# An antibody Fv interface with phosphocarrier protein HPr

The target is bacterial phosphocarrier protein HPr: MIETKIKIINKLGLHARASAKFVSTTSRFQSHIEVIKDSQTVNGKSIMGVMMLAANKGCELTLRIEGPDEVEMEKAVVDLINNCFGEPE

The starting Fv, with its heavy chain (HC) and light chain (LC) each numbered sequentially, is: VH: EVQLVQSGAEVKKPGESLKISCKGSGYDFEYYSIGWVRQMPGKGLEWMGIIWIFMDYTRYSPSFQGQVTISADKSITTAYLQWSSLKASDTAMYYCARLPTYYNPDSLHWGQGTLVTVSS VL: DIVMTQTPLSSPVTLGQPASISCRSSQSVKDFSGTTYLYWLQQRPGQPPRLLIYEASKRVSGVPDRFSGSGAGTDFTLKISRVEAEDVGVYYCMQIFRFPYTFGGGTKVEIK

Structure prediction before any mutation:
């Protein structure tokens, strides 16, 4: 199991488009992922779950990942977040 | 339909290089990871390594780290297994396999195999 | 590494009779969500492996219902309720929970 903390850095945070890219990325992997903000835990493969976090720029998330490709999933998700979900800002 | 078609059988001498191929068709090639599996004559199966094609990332089982190179070319939907210097102990059948995903947990597909024979 | 131990090594079976194959993992192959990464493969003579069972007990579409998987934790079983001639081959359990992924040693099923 991997547990990683990461900050949202894109201007709009986890809005609809960013959440869709997040779930599209996590769904490529066989491992399970939970996304934790404060005391709220959601399924990181559920677009509704991810959107319900309402994670804005500056929010710290904890990613809890476990499964066959957990290392590869963490790498892909961290890269996606740090690249602002492919948004210019 | 999902197909993995491997290159033909190879007969080599120790010290020669070799690159065998696995061409995927009938699916989104980048979406899935491809693994290579060795089966020595009369023996069982062993995972050699996996490539996550969309992120160009490869992971090797410890006994194969530094012994082979796994790669892919997305433009022709093909994965590769490569040796820089073959040994007689590399004589085996080699399979490529497309691994399951979260939404396709029952989807493990195999190439037909490539027999590699290395002898003096 | 997770070691997968299969028994028996060989299972000669009378046509139409059941066969049972055991697989033990050296540690759990279940994640925190309850998914079990245990697979059963069939390899007929001269052919590549074929997936029969995923998640310990789920049959792949097109696999005959005479094949069933069961088990939890570290102890798993593949059963063939009535062995047919086409079932001759080697059966492997496999885990893809922790890298490196590993197979069991195989169980040869043959008609006696």
């Amino acid at each position: 199991m991997i547990e990683t903390k990461i900050k949202i850095i894109n201007k709009l945070g986890l809005h609809a488009r960013a959440s869709a890219k997040f779930v599209s990325t996590t769904s490529r992997f066989q491992s399970h992922i939970e996304v934790i903000k404060d005391s709220q835990t959601v399924n990181g493969k559920s677009i509704m779950g991810v959107m319900m976090l309402a994670a804005n720029k500056g929010c710290e998330l904890t990613l809890r990942i476990e499964g066959p490709d957990e290392v590869e999933m963490e790498k892909a998700v961290v890269d996606l977040i740090n690249n602002c979900f492919g948004e210019p800002e | 339909e999902v197909q993995l078609v491997q290159s033909g059988a190879e007969v080599k001498k120790p010290g020669e290089s070799l690159k065998i191929s696995c061409k995927g068709s009938g699916y989104d090639f980048e979406y899935y990871s491809i693994g290579w599996v060795r089966q020595m004559p009369g023996k069982g199966l062993e995972w050699m390594g996996i490539i996550w094609i969309f992120m160009d990332y490869t992971r090797y089982s410890p006994s194969f780290q530094g012994q082979v190179t796994i790669s892919a070319d997305k433009s022709i939907t093909t994965a590769y297994l490569q040796w820089s210097s073959l040994k007689a102990s590399d004589t085996a059948m080699y399979y490529c396999a497309r691994l399951p995903t979260y939404y396709n947990p029952d989807s493990l597909h195999w190439g037909q195999g490539t027999l590699v024979t290395v002898s003096s | 590494d997770i070691v997968m131990t299969q028994t028996p090594l060989s299972s000669p079976v009378t046509l139409g009779q059941p066969a049972s194959i055991s697989c033990r993992s050296s540690q759990s192959v279940k994640d925190f969500s309850g998914t079990t990464y245990l697979y059963w493969l069939q390899q007929r003579p001269g052919q590549p492996p074929r997936l029969l069972i995923y998640e310990a007990s789920k049959r792949v579409s097109g696999v005959p219902d005479r094949f069933s998987g069961s088990g939890a934790g570290t102890d798993f079983t593949l059963k063939i309720s009535r062995v047919e001639a086409e079932d001759v081959g080697v059966y492997y359990c496999m885990q893809i929970f922790r890298f490196p992924y590993t197979f069991g040693g195989g169980t040869k099923v043959e008609i006696k």

Nothing here rests on measurement; all structures and outcomes are computed predictions.

## CDR-H2 and the interface tyrosines

The first step, HC Y57R + LC Y37S, is predicted to be unfavorable for binding. In the starting design, HC Y57 lies against target E72 and K75, while LC Y37 covers target Q30 and P68. The variant cannot be placed reliably on HPr. Losing aromatic surface may be the cause, but neither replacement can be blamed individually.

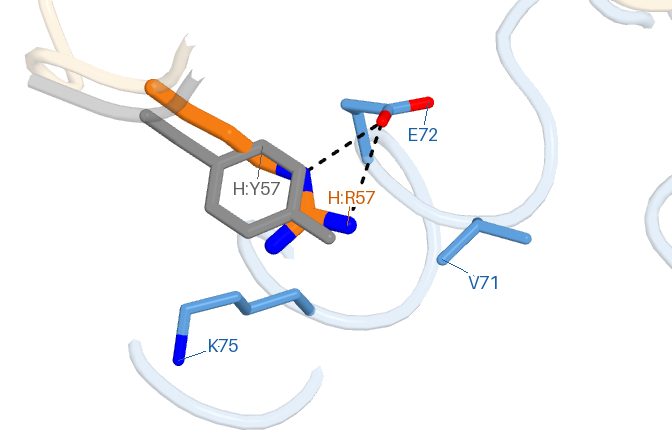
HC Y57R beside target V71, E72 and K75, with the old side chain in gray, the new one in orange and the target residues in blue. Each close-up shows one of several predicted models, with close polar atoms joined by dashes; the text goes by what most predictions agree on, which may be fewer bonds.

With HC R59S, the Fv is expected to bind less avidly than the working design, which is still the starting sequence. The arginine, in CDR-H2, forms a salt bridge with target E72. Serine is probably too short to reach that glutamate, although the modelled complex is too uncertain to show this.

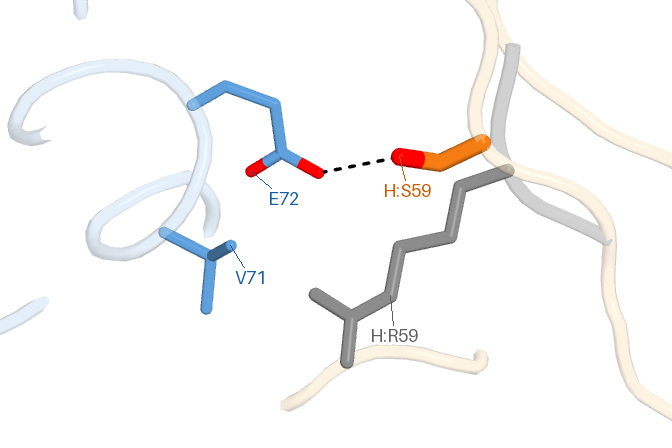
HC R59S near target V71 and E72.

HC Y57I + HC Y103G amounts to a large predicted loss for binding. It removes both the ring against target E72 and K75 and a CDR-H3 tyrosine that touches and hydrogen-bonds to target S27. Glycine may also loosen the loop, but no dependable binding geometry emerges.

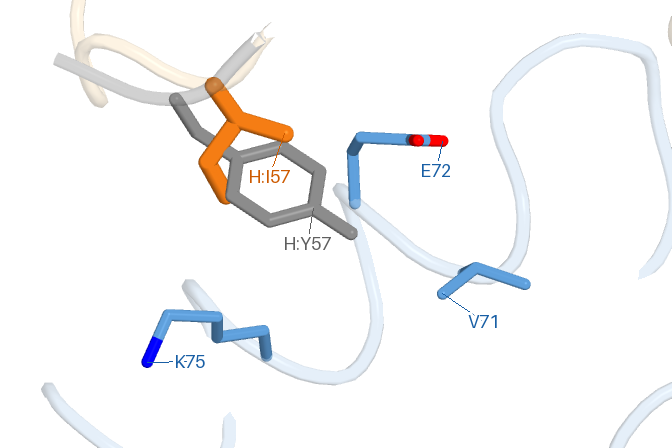
HC Y57I with target V71, E72 and K75.

## CDR-L1 and CDR-H3

Prediction classes HC Y102Q + LC F32R as strongly affinity-reducing. HC Y102 rests on target K45. LC F32 spreads across target M1, H32, E34, R64 and E66, mostly strand residues, and its backbone hydrogen-bonds to E66. The new contacts are unresolved, but an arginine close to target R64 could suffer repulsion as well as poorer packing.

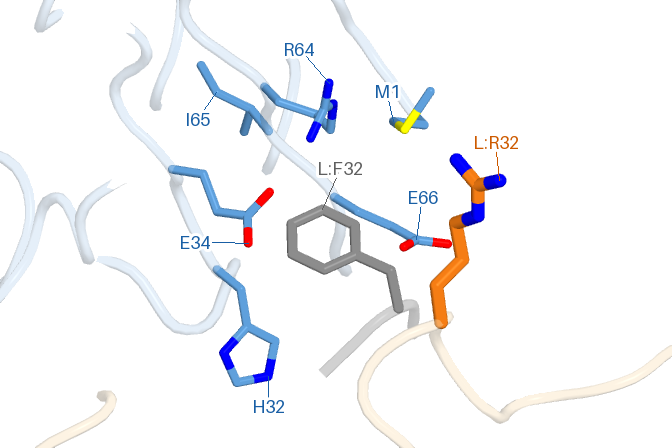
LC F32R among target M1, H32, E34, R64, I65 and E66.

Introducing LC D31K + LC F32N brings a steep decline in predicted binding. LC D31 ordinarily hydrogen-bonds to target H32 and contacts target E66; the variant has no trustworthy placement. This step and the preceding one both remove the LC F32 ring, which suggests that it matters, though neither isolates it.

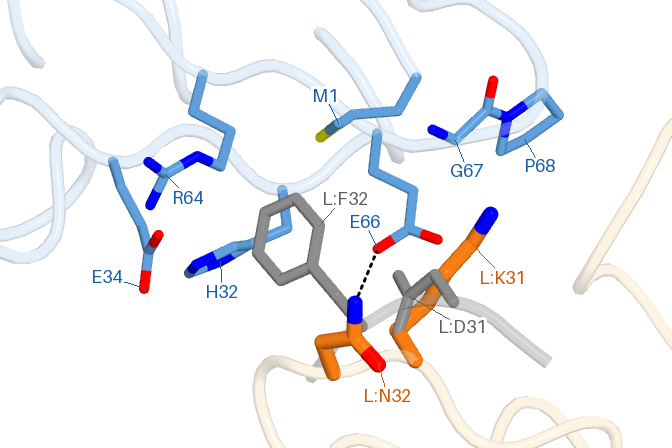
LC D31K + LC F32N with the target surface around H32, E34, R64 and E66.

HC T101L is computed to be favorable for binding and enters the working design. Threonine at this CDR-H3 position only grazes target R28 and Q30, whereas leucine settles against target R28 and F29. Its neighbor HC Y102 gains a backbone-to-backbone hydrogen bond with target F29 and contact with Q30. The added nonpolar packing and backbone pairing appear to outweigh the losses: the HC Y31 hydrogen bond to the target S27 backbone, and the contacts of HC Y57 with target K75 and HC Y103 with target S27.

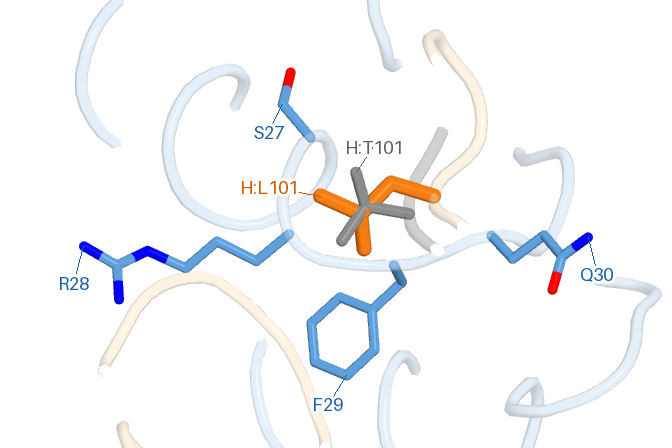
HC T101L alongside target S27, R28, F29 and Q30.

An Fv carrying HC Y102A + LC Y39F is expected to bind less avidly than the new working design. Alanine still touches target Q30 but gives up target K45 and the backbone bond to F29. Phenylalanine lacks the hydroxyl through which LC Y39 bonds to target Q30. The HC Y103 hydrogen bond to the target K45 backbone and the LC F32 contact with target I65 also disappear. Either replacement could contribute to the decline.

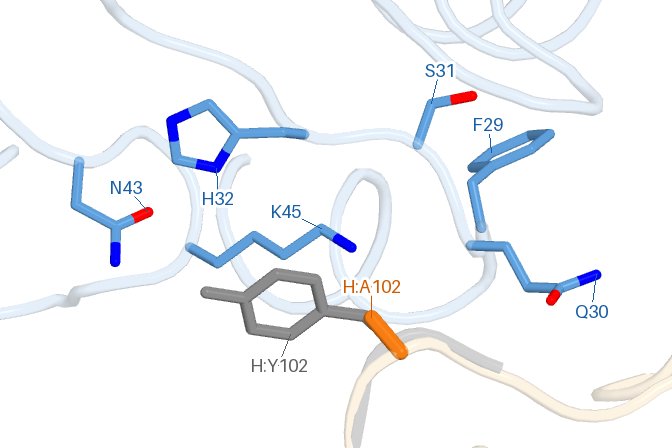
HC Y102A near target F29, Q30, H32 and K45.

HC Y102I alone is a large loss for modelled binding. Isoleucine contacts target Q30, H32 and K45, and HC Y103 regains target S27, yet the backbone bond to target F29 is gone. A β-branched side chain may hold the loop in a shape unsuited to that pairing, a cost that extra side-chain contact apparently cannot repay.

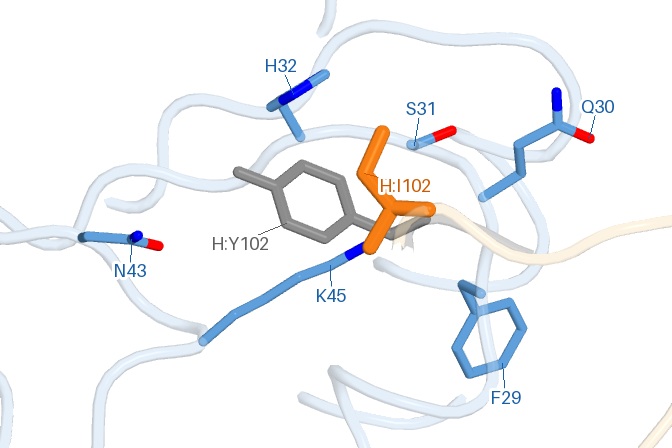
HC Y102I near target F29, Q30, H32 and K45.

## The light-chain loops around target E66

The CDR-L3 pair LC I96L + LC F97M is classed as affinity-enhancing in prediction and is carried forward. Leucine rests on target P68, which isoleucine scarcely reaches, while methionine keeps the contact with target E66 and relinquishes G67. In CDR-L1, LC D31 and LC S33 recover the hydrogen bonds to target H32 seen at the start, and LC T35 comes against the same histidine. LC R98, however, loses a salt bridge with target E66. The pair may seat both loops better, but the credit cannot be divided.

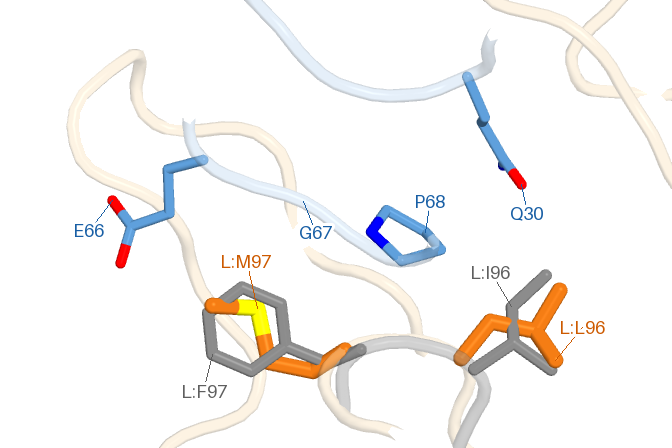
LC I96L + LC F97M with target Q30, E66, G67 and P68.

Introducing LC D31T produces a sharp fall in predicted binding. Threonine remains against target E66 but does not hydrogen-bond to target H32. LC Y37 trades its own bond to that histidine for one to the target Q30 backbone and leaves target G67, while LC F32 leaves target I65. A new contact between HC M55 and target A76 does not compensate. The aspartate seems to help organize CDR-L1 around the histidine.

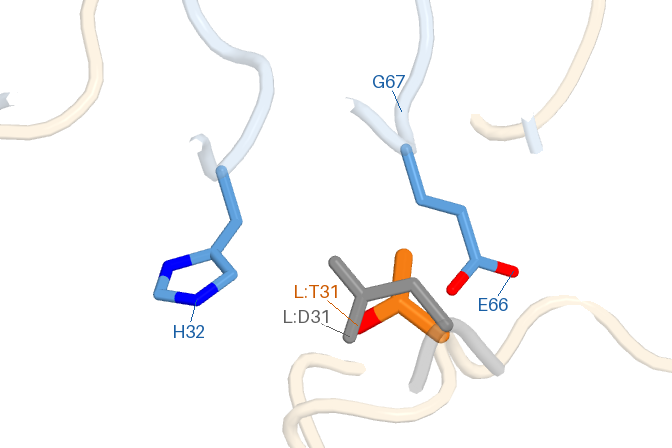
LC D31T beside target H32, E66 and G67.

## CDR-H2 over target F29

HC F54Y is predicted to be unfavorable for binding. Both rings lie against target R28 and F29, so the contacts do not explain the difference. One possibility is that the added hydroxyl is partly buried without a partner.

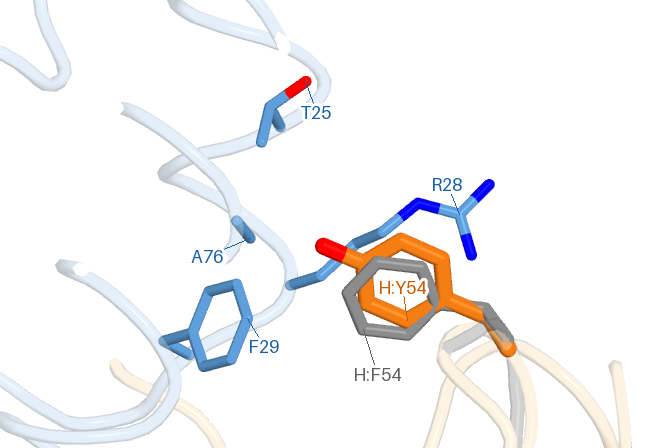
HC F54Y with target T25, R28, F29 and A76.

With HC W52R, the Fv is expected to bind far less avidly than the working design. Tryptophan spans target F29, D69 and E72. Arginine retains F29 and D69, adding a salt bridge to the latter and a hydrogen bond to the target R28 backbone. However, it loses target E72, and HC Y102 loses its backbone bond to target F29. The new polar interactions appear to be a poor exchange for a broad, rigid indole.

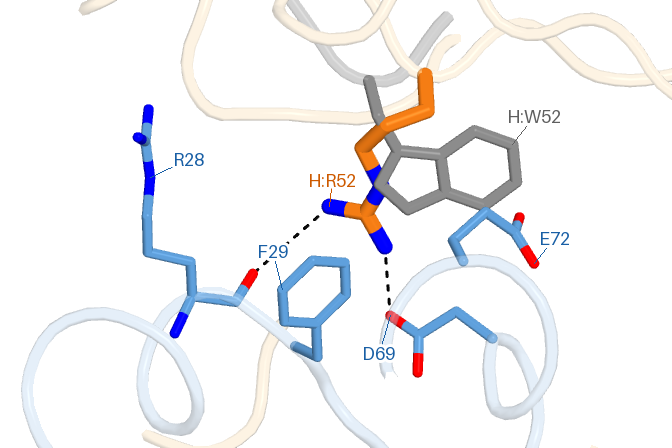
HC W52R among target R28, F29, D69 and E72.

HC F54K + HC M55Q represents a large computed loss for binding. Both original side chains help cover target F29, and the variant has no well-defined bound arrangement. Charged and polar groups probably suit this aromatic patch poorly, although their separate effects are unknown.

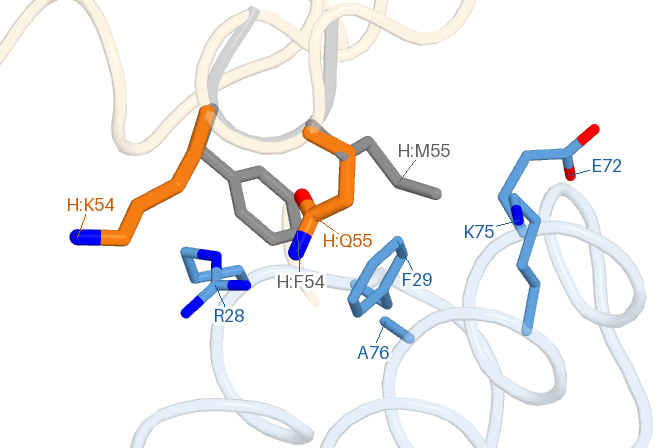
HC F54K + HC M55Q with target R28, F29, E72, K75 and A76.

## Contacts around target H32, E72 and P68

Prediction places LC T35D in the strongly affinity-reducing class. Threonine leans on target H32, whereas aspartate holds no stable contact with HPr. LC D31 and LC Y37 lose their hydrogen bonds to that histidine, and LC Y37 also parts from target G67. Another carboxylate near LC D31 may distort the loop through repulsion.

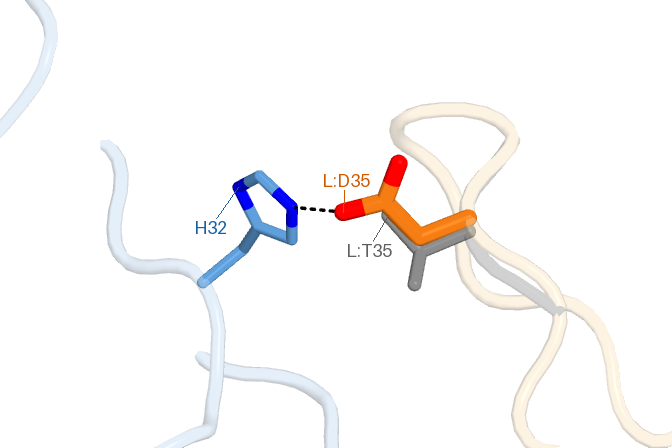
LC T35D beside target H32.

Introducing HC R59I yields an improvement in predicted binding, and the replacement joins the working design. The salt bridge with target E72 gives way to packing against the same residue. HC M55 shifts from target E72 to A76, while LC T35 loses its contact with target H32 and LC Y37 its hydrogen bond there. Since serine fares worse than arginine, albeit in an earlier background, this position seems to need enough bulk to meet the glutamate more than it needs a charge.

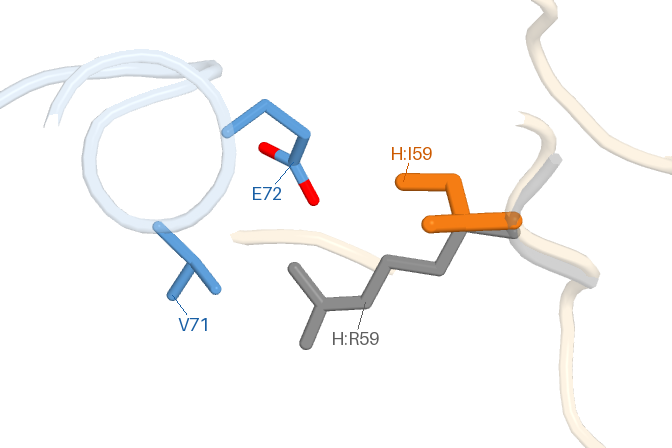
HC R59I near target V71 and E72.

LC Y37F is predicted to be highly unfavorable for binding. The ring stays on target Q30 and P68 but no longer reaches G67. This small change hardly explains so large an effect, particularly as the hydrogen bond to target H32 is already absent from the working design. The hydroxyl may support transient polar interactions or help position the loop.

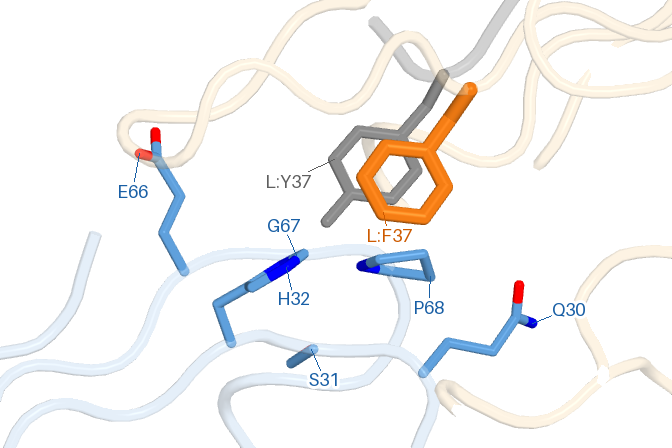
LC Y37F with target Q30, H32, G67 and P68.

## The interface as a whole

The best design combines HC T101L + HC R59I + LC I96L + LC F97M: VH: EVQLVQSGAEVKKPGESLKISCKGSGYDFEYYSIGWVRQMPGKGLEWMGIIWIFMDYTIYSPSFQGQVTISADKSITTAYLQWSSLKASDTAMYYCARLPLYYNPDSLHWGQGTLVTVSS VL: DIVMTQTPLSSPVTLGQPASISCRSSQSVKDFSGTTYLYWLQQRPGQPPRLLIYEASKRVSGVPDRFSGSGAGTDFTLKISRVEAEDVGVYYCMQLMRFPYTFGGGTKVEIK

It is predicted to bind far better than the starting design, and its interface is modelled with confidence.

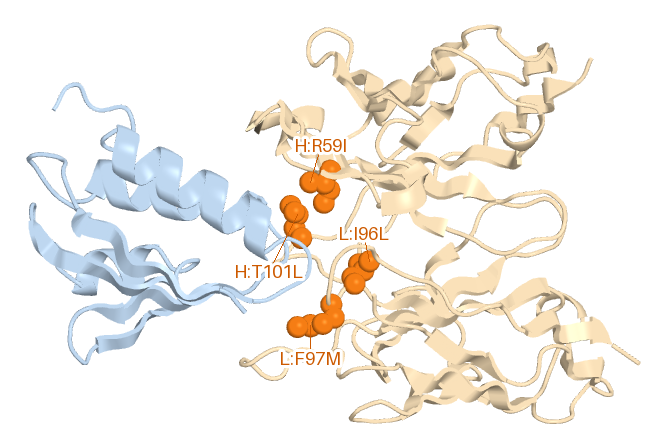
The final complex, with HPr in pale blue, the Fv in pale orange and the side chains that differ from the start as orange spheres.

Around target R28 and F29, the predictions favor an aromatic and aliphatic cover formed by HC W52, F54, M55 and L101. Beside it, they favor tyrosine at HC 102, whose backbone pairs with target F29. At target E72, they prefer the nonpolar bulk of HC I59 to a salt bridge. The tyrosines at HC 57 and 103 also seem worth retaining, though the evidence comes only from paired replacements.

On the light chain, the predictions favor aspartate at LC 31, threonine at LC 35 and tyrosine at LC 37, facing target Q30, H32 and E66 to P68. Paired steps further support phenylalanine at LC 32 on the target strands, tyrosine at LC 39 for its bond to target Q30, and LC L96 together with M97.

The changes that the predictions discourage are charged or polar groups in the cover over target F29, a short side chain at HC 59, β-branching at HC 102, an extra acid at LC 35 and removal of the LC Y37 hydroxyl. Overall, they favor close packing that preserves backbone hydrogen bonds over the addition of salt bridges.